Student: The site is a stretch of strands and loops where greasy side chains lie among charged ones. How can a small helical binder cover the first kind while accommodating the second? The target is a protein from Eumetazoa containing the guanine nucleotide exchange domain of translation elongation factor EF1B beta/delta.

Target sequence: MASANDEKTKKSVILDVKPWDDETDLVEMEKLVRSVEMDGLAWGGPGQLVPLAFGIQKLQIACIIDGDKVSVDDLIETITEQFEDHVQSVELVAINIL

Starting minibinder, 83 residues: NNPSSAAVEEVKSNIEEFLDFYEDHKGNPKDELLIERAFEKLIEKAKGVEYLRIALEKLLDRYKKNPDDAEYYISELKKLIKQ

Predicted starting complex, target first:
Amino acid sequence: MASANDEKTKKSVILDVKPWDDETDLVEMEKLVRSVEMDGLAWGGPGQLVPLAFGIQKLQIACIIDGDKVSVDDLIETITEQFEDHVQSVELVAINIL
Amino acid sequence: NNPSSAAVEEVKSNIEEFLDFYEDHKGNPKDELLIERAFEKLIEKAKGVEYLRIALEKLLDRYKKNPDDAEYYISELKKLIKQ
């Protein structure tokens, strides 16, 4: 089985990770999100902090997943449930087959 | 508490900031709690202008029950700025 076929299951994913308020430690939040390890998950470069309103910002972060091994819904649930102290919600912004 | 003209204009400027945020996030169910939080922050900033604080609290109470009525909230917030 050629390695090119293995890469056809790869997907590029962009997530919005939304904190509870303007006092949430966003540096720690990104560190926690990046600490998630799953077979077939690779985090991309540093996330971007995107201003929303009144000092509240969201984290926009990218990863690559093997679609045969990682469910986006499971990833979102893991982040939301494990880091409830920082993470109010996670939203899929974009998903593309590579 | 007797609000100054400067205090009223500051609250109206904060309402404009909320409107810009709201326009970008209305209609997304995952943003409903974030919108409520931003609304609460706006109300905090209106504590020195009682009639605006009361109007904003009524809008938040309605938003919690009927978050999908975006045109109503936009219209009411714009009225508060333009009076």
């Amino acid at each position: 089985m050629a390695s090119a076929n293995d890469e056809k299951t790869k997907k590029s994913v962009i997530l919005d990770v939304k904190p509870w308020d303007d006092e949430t430690d966003l540096v720690e939040m990104e560190k926690l999100v990046r600490s998630v390890e799953m077979d077939g998950l690779a985090w991309g470069g540093p996330g971007q902090l995107v201003p929303l309103a009144f000092g509240i910002q969201k984290l926009q972060i990218a990863c690559i997943i093997d679609g045969d091994k990682v469910s986006v819904d499971d990833l979102i649930e893991t982040i939301t449930e494990q880091f409830e102290d920082h993470v109010q919600s996670v939203e899929l912004v974009a998903i593309n087959i590579l | 508490n007797n609000p100054s003209s400067a205090a009223v204009e500051e609250v109206k400027s904060n309402i404009e900031e909320f409107l810009d945020f709201y326009e970008d996030h209305k209609g997304n169910p995952k943003d409903e709690l974030l919108i409520e939080r931003a609304f609460e922050k706006l109300i905090e900033k209106a504590k020195g202008v009682e009639y605006l604080r009361i109007a904003l609290e009524k809008l938040l109470d309605r938003y919690k029950k009927n978050p999908d009525d975006a045109e109503y909230y936009i219209s009411e917030l714009k009225k508060l700025i333009k009076q």

Tutor: Nonpolar surfaces gain from being covered, while charges pay for losing water unless they find a partner. We can follow that balance by comparing each candidate with the parent, meaning the best design so far. All the structures and effects here come from computation, with nothing measured in the laboratory.

Student: What happens with the binder mutation Lys45 to Gln?

Tutor: The modelled interaction gets weaker. Lys45, in helix 2, rests against the target's loop residue Phe54, and the glutamine cannot be placed reliably. Lysine's long hydrocarbon stem may suit that aromatic ring better than a shorter side chain ending in an amide. The parent keeps lysine.

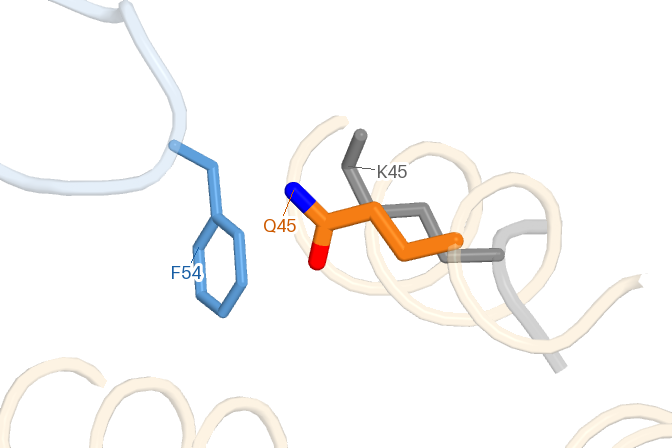
Binder Lys45 to Gln beside target Phe54, with the old side chain gray, the new one orange and the target residue blue. Throughout, dashed lines are the polar contacts of just the one model drawn; only those that persist from model to model count as bonds in the text.

Student: And Tyr22 to Phe together with Lys58 to Asn?

Tutor: The pair is predicted to stabilize the complex, and this candidate becomes the parent. Neither position 22 in helix 1 nor position 58 in helix 3 touches the target consistently, before or after. Binder Ala38 even loses its packing against target Phe54. The contacts don't explain the gain, and neither mutation can be credited alone.

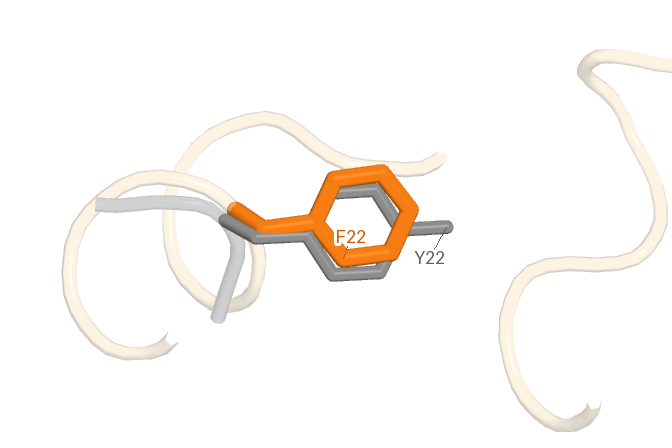
Binder Tyr22 to Phe, with no target residue near enough to draw.

Student: What about Lys30 to Glu?

Tutor: That is expected to reduce affinity sharply. From helix 2, Lys30 hydrogen-bonds to the backbone of target Val90 and lies against target Glu91. Where the glutamate would sit is uncertain, but it cannot donate that bond and would probably bring a negative charge close to another.

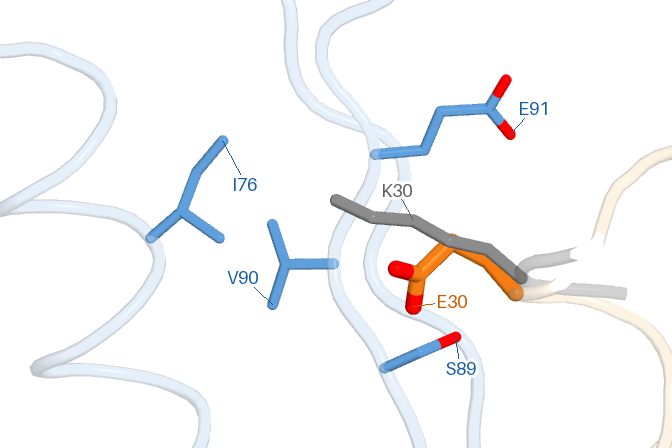
Binder Lys30 to Glu, with target Ser89, Val90 and Glu91.

Student: How does Glu17 to Met fare?

Tutor: It is expected to hurt. Glu17, in helix 1, both packs against target Phe54 and hydrogen-bonds to its backbone, whereas methionine only grazes that residue. A greasier side chain apparently offers too little to replace the polar bond.

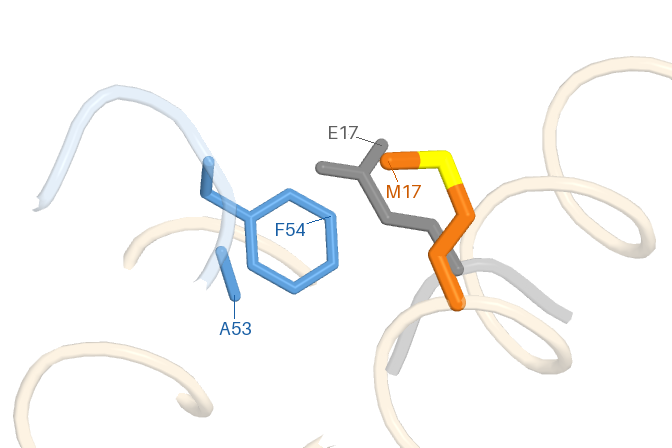
Binder Glu17 to Met, near target Ala53 and Phe54.

Student: Suppose Lys30 to Ile comes with Leu42 to Asp.

Tutor: The modelled interaction gets much weaker. In the parent, Lys30 bonds to the backbone of target Val90, and Leu42, further along helix 2, leans on target Phe54. Neither replacement has a dependable position. Isoleucine's side chain cannot hydrogen-bond, and aspartate would put a charge beside a nonpolar ring, so either or both could be responsible.

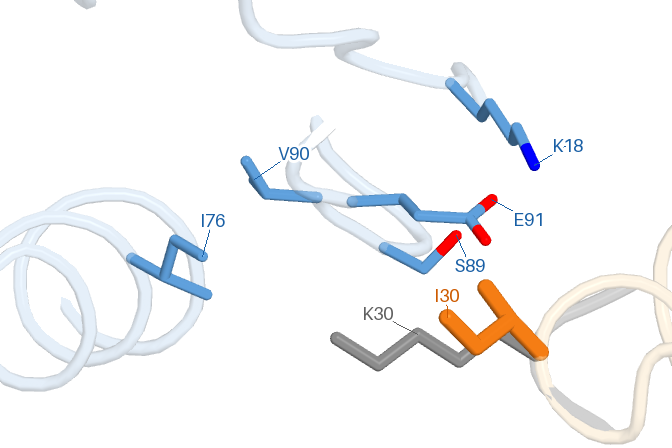
Binder Lys30 to Ile overlaid on the parent's pose, with target Lys18, Ser89, Val90 and Glu91.

Student: What does Arg37 to His do?

Tutor: It is predicted to destabilize the complex severely. Arg37 reaches from helix 2 to the target's loop residue Asp21, packing against it and forming a salt bridge. Histidine's contacts are unresolved. Being shorter and mostly uncharged, it plausibly makes a poor partner for that acidic loop.

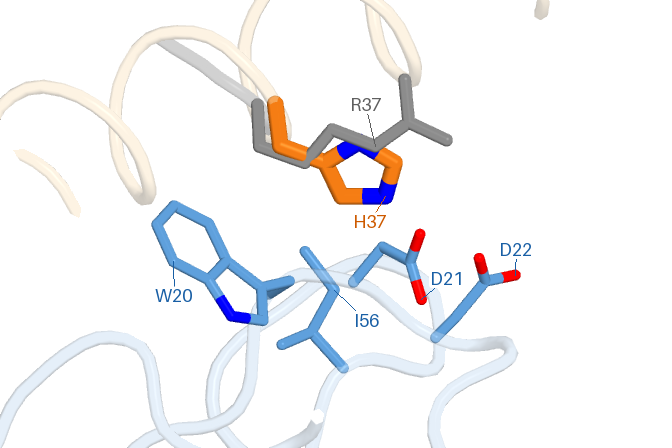
Binder Arg37 to His, with target Trp20, Asp21, Asp22 and Ile56.

Student: And Leu42 to Lys?

Tutor: A large loss of affinity is expected. Leucine gives target Phe54 a compact nonpolar surface, and the prediction settles on no clear arrangement with lysine. This single mutation shows that position 42 is sensitive in itself, perhaps because a charge there would be partly cut off from water.

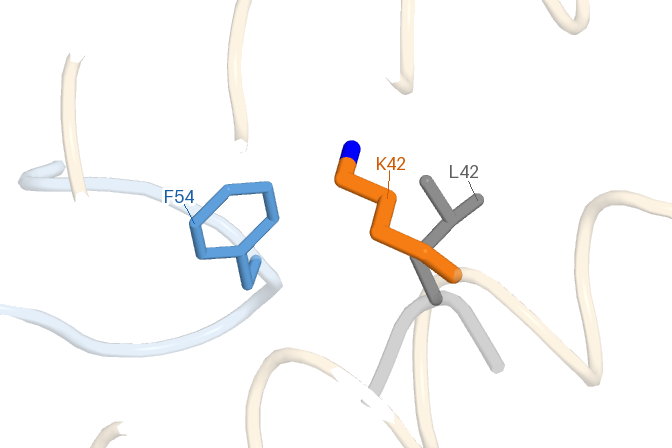
Binder Leu42 to Lys beside target Phe54.

Student: How about Ala38 to Glu?

Tutor: This is expected to hurt badly. In the parent, Ala38 of helix 2 just brushes target Phe54 and Ile56. The glutamate's placement is unreliable, but I infer that the gap beside those hydrophobic residues takes a methyl group much more easily than a larger, charged one. A light contact need not mean spare room.

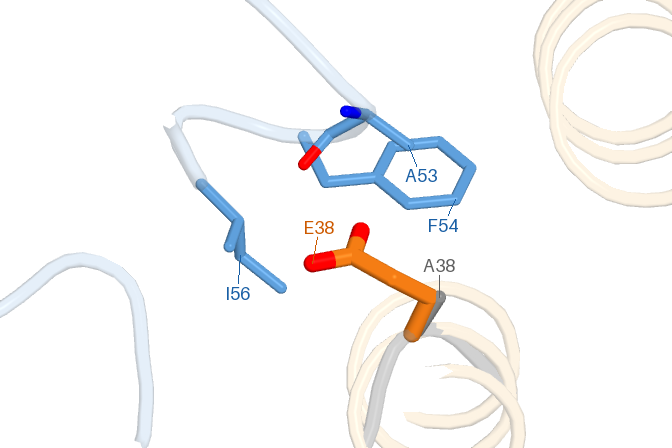
Binder Ala38 to Glu overlaid on the parent's pose, with target Ala53, Phe54 and Ile56.

Student: What comes of Glu17 to Asp?

Tutor: Predicted affinity falls. Aspartate still touches target Phe54 but loses the hydrogen bond to its backbone. Elsewhere, binder Ala38 regains packing on that residue, while binder Arg37 stops packing against target Asp21. Since the charge is unchanged, reach is the likely issue: aspartate is one methylene shorter.

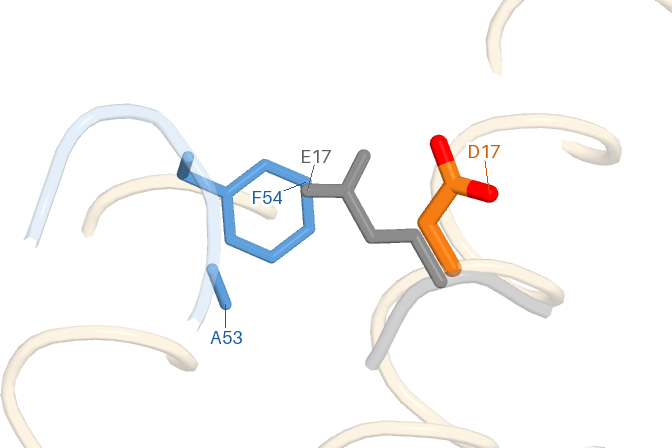
Binder Glu17 to Asp, near target Ala53 and Phe54.

Student: What if Leu34 to Trp is combined with Leu42 to Met?

Tutor: Together they are predicted to destabilize the complex greatly. In this parent, Leu34 of helix 2 sits against target Leu52, and Leu42 against target Phe54. The new side chains cannot be located with confidence. Both remain hydrophobic, which suggests a problem of shape, whether tryptophan's bulk or methionine's lack of branching, but their effects can't be separated.

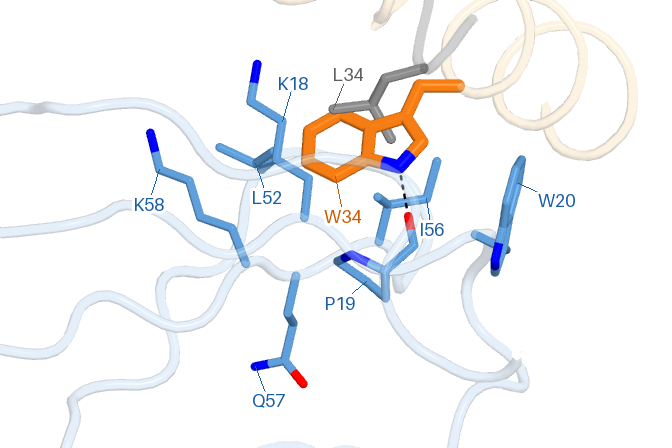
Binder Leu34 to Trp, with target residues including Lys18, Trp20, Leu52 and Ile56.

Student: And Leu33 to Pro?

Tutor: The modelled interaction gets stronger, so proline joins Phe22 and Asn58 in the parent. Leu33 makes only glancing contact with target Gln88, while proline packs against it. Proline often disrupts helices, but this position is near the start of helix 2, where its ring is more easily tolerated. The closer fit, and perhaps a stiffer backbone, could account for the gain.

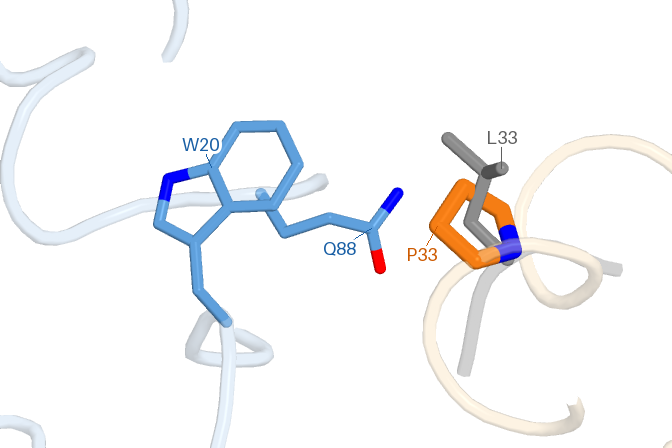
Binder Leu33 to Pro, with target Trp20 and Gln88.

Student: What is the effect of Glu17 to Tyr?

Tutor: Affinity is expected to drop steeply. Tyrosine lies against target Ala53 and Phe54, but the backbone hydrogen bond disappears, and binder Lys30 no longer packs against target Glu91. Methionine, aspartate and tyrosine all lose that bond and all fare worse, which suggests that it is worth more than added packing.

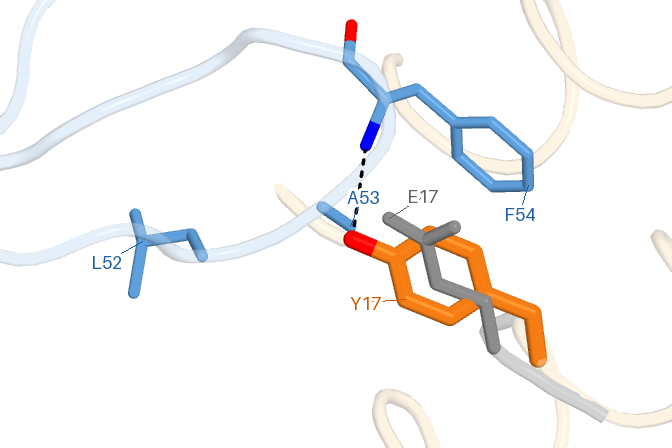
Binder Glu17 to Tyr, with target Leu52, Ala53 and Phe54.

Student: How does Phe18 to Tyr turn out?

Tutor: It makes the modelled interaction far weaker. Phe18, in helix 1, meets target Phe54, and no trustworthy arrangement emerges for tyrosine. The only addition is a hydroxyl, which may lack either room or a hydrogen-bond partner in these nonpolar surroundings.

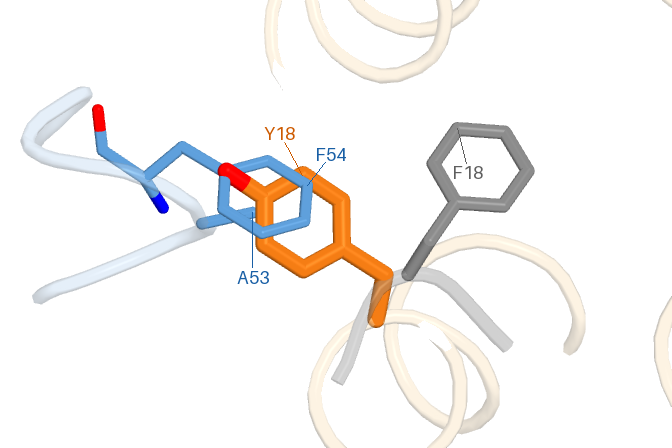
Binder Phe18 to Tyr overlaid on the parent's pose, with target Ala53 and Phe54.

Student: What about Phe21 to Ile?

Tutor: Strong destabilization is predicted. Phe21 extends from helix 1 to cover Leu52 and Ala53 on a target strand. Isoleucine's contacts are uncertain, but it is smaller and branches close to the backbone, so it may not span the same patch.

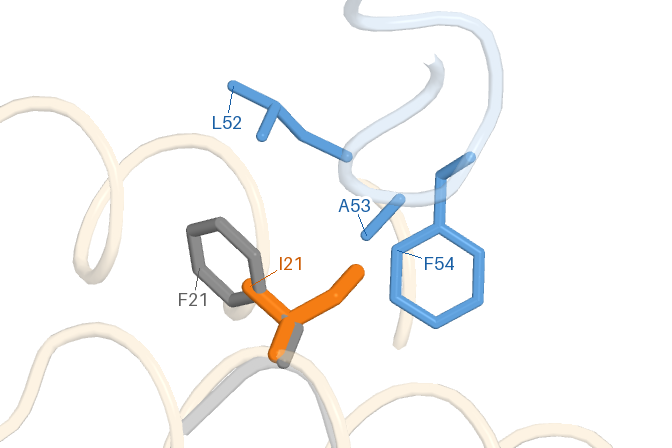
Binder Phe21 to Ile overlaid on the parent's pose, with target Leu52, Ala53 and Phe54.

Student: And Asn14 to Ile?

Tutor: That is expected to hurt a great deal. Asn14, in helix 1, packs against target Phe54, and so does isoleucine, so the contacts leave the loss unexplained. Lying next to an aromatic ring evidently doesn't guarantee that a position favors a greasier residue.

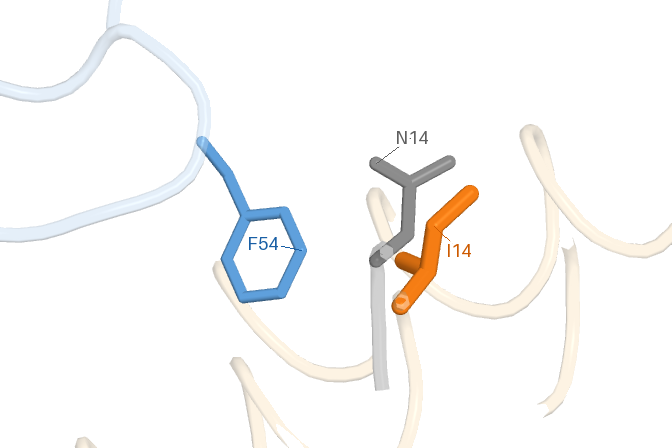
Binder Asn14 to Ile beside target Phe54.

Student: What happens with Phe21 to Leu?

Tutor: It is expected to reduce affinity greatly. Phenylalanine's contact with target Leu52 and Ala53 gives way to an ill-defined arrangement. Leucine suits helices well, so isoleucine's branching is unlikely to be the whole story. Both results point toward a need for the reach and broad face of the ring.

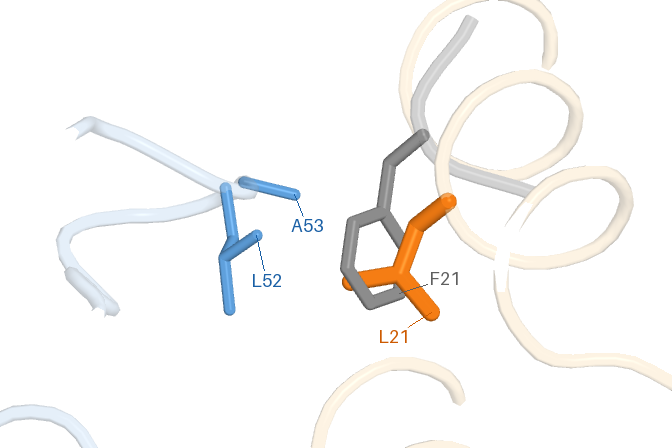
Binder Phe21 to Leu, with target Leu52 and Ala53.

Student: How about Lys45 to Met?

Tutor: The modelled interaction is essentially unchanged, and the parent keeps lysine. Methionine rests on target Phe54 just as lysine does. Taken with the glutamine result, this suggests that a long nonpolar stretch matters here and the positive charge is dispensable.

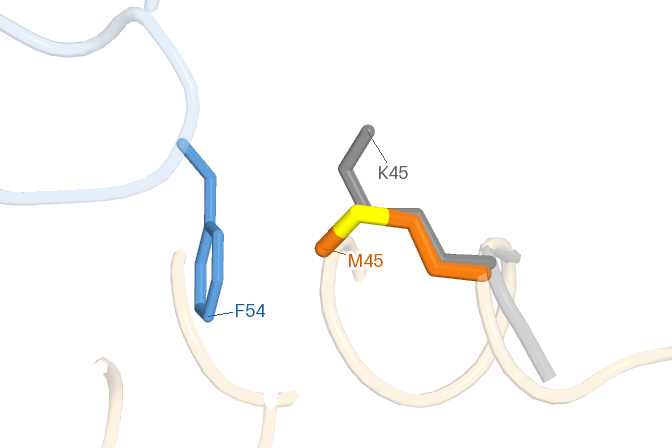
Binder Lys45 to Met beside target Phe54.

Student: And Arg37 to Lys?

Tutor: This is expected to enhance affinity, and it is carried forward. In the parent, arginine packs against target Asp21 and Ile56 and forms a salt bridge with Asp21. Lysine keeps the packing without the bridge, so the contacts don't readily explain the improvement. Considering histidine too, a long, flexible, positive side chain seems to matter more than that particular ion pair.

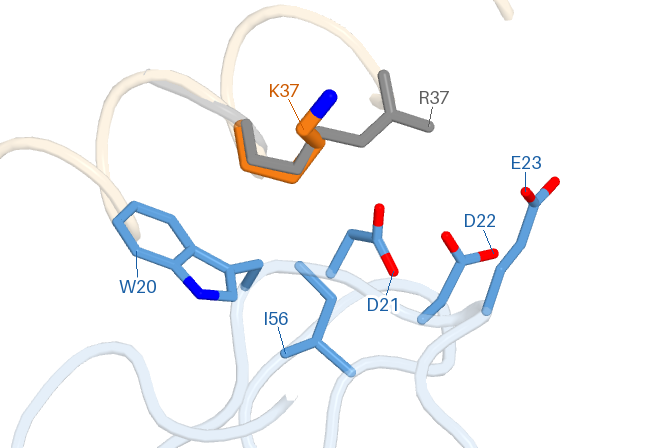
Binder Arg37 to Lys, with target Trp20, Asp21, Asp22, Glu23 and Ile56.

Student: Which design is best overall?

Tutor: The one carrying Tyr22 to Phe, Leu33 to Pro, Arg37 to Lys and Lys58 to Asn. Its modelled interaction is much stronger than that of the starting design, and its interface is predicted with confidence.

Final sequence: NNPSSAAVEEVKSNIEEFLDFFEDHKGNPKDEPLIEKAFEKLIEKAKGVEYLRIALENLLDRYKKNPDDAEYYISELKKLIKQ

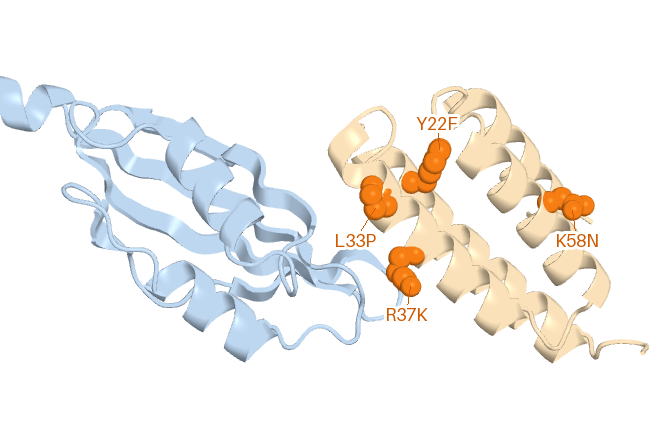
The whole final complex, with the target pale blue, the binder pale orange and side chains that differ from the start as orange spheres.

Student: So what does this target want from a binder?

Tutor: The predictions favor a closely fitted surround for target Phe54. The binder supplies an aromatic Phe18, an aliphatic Leu42, a small Ala38, Asn14, and the long side chains of Lys41 and Lys45, with methionine serving equally at 45. Glu17 has the length and chemistry to bond to the target's backbone there, and the ring of Phe21 covers target Leu52 and Ala53.

Around that core, they favor complementary polar groups. Binder Lys30 bonds to the backbone of target Val90, binder Asn28 to target Glu91, and binder Asp31 and Lys41 pair with target Lys18 and Asp22 respectively, although positions 28, 31 and 41 are untested. Lysine at 37 suits target Asp21 and Ile56, proline at 33 fits target Gln88, and leucine at 34 lies against target Lys18 and Ile56.

They disfavor a charge at 42, glutamate at 30 or 38, histidine at 37, glutamine at 45, and giving up the hydrogen bond at 17. They also warn against treating similar or greasier residues as safe: tyrosine at 18, isoleucine at 14, and leucine or isoleucine at 21 are all expected to cost a great deal of affinity.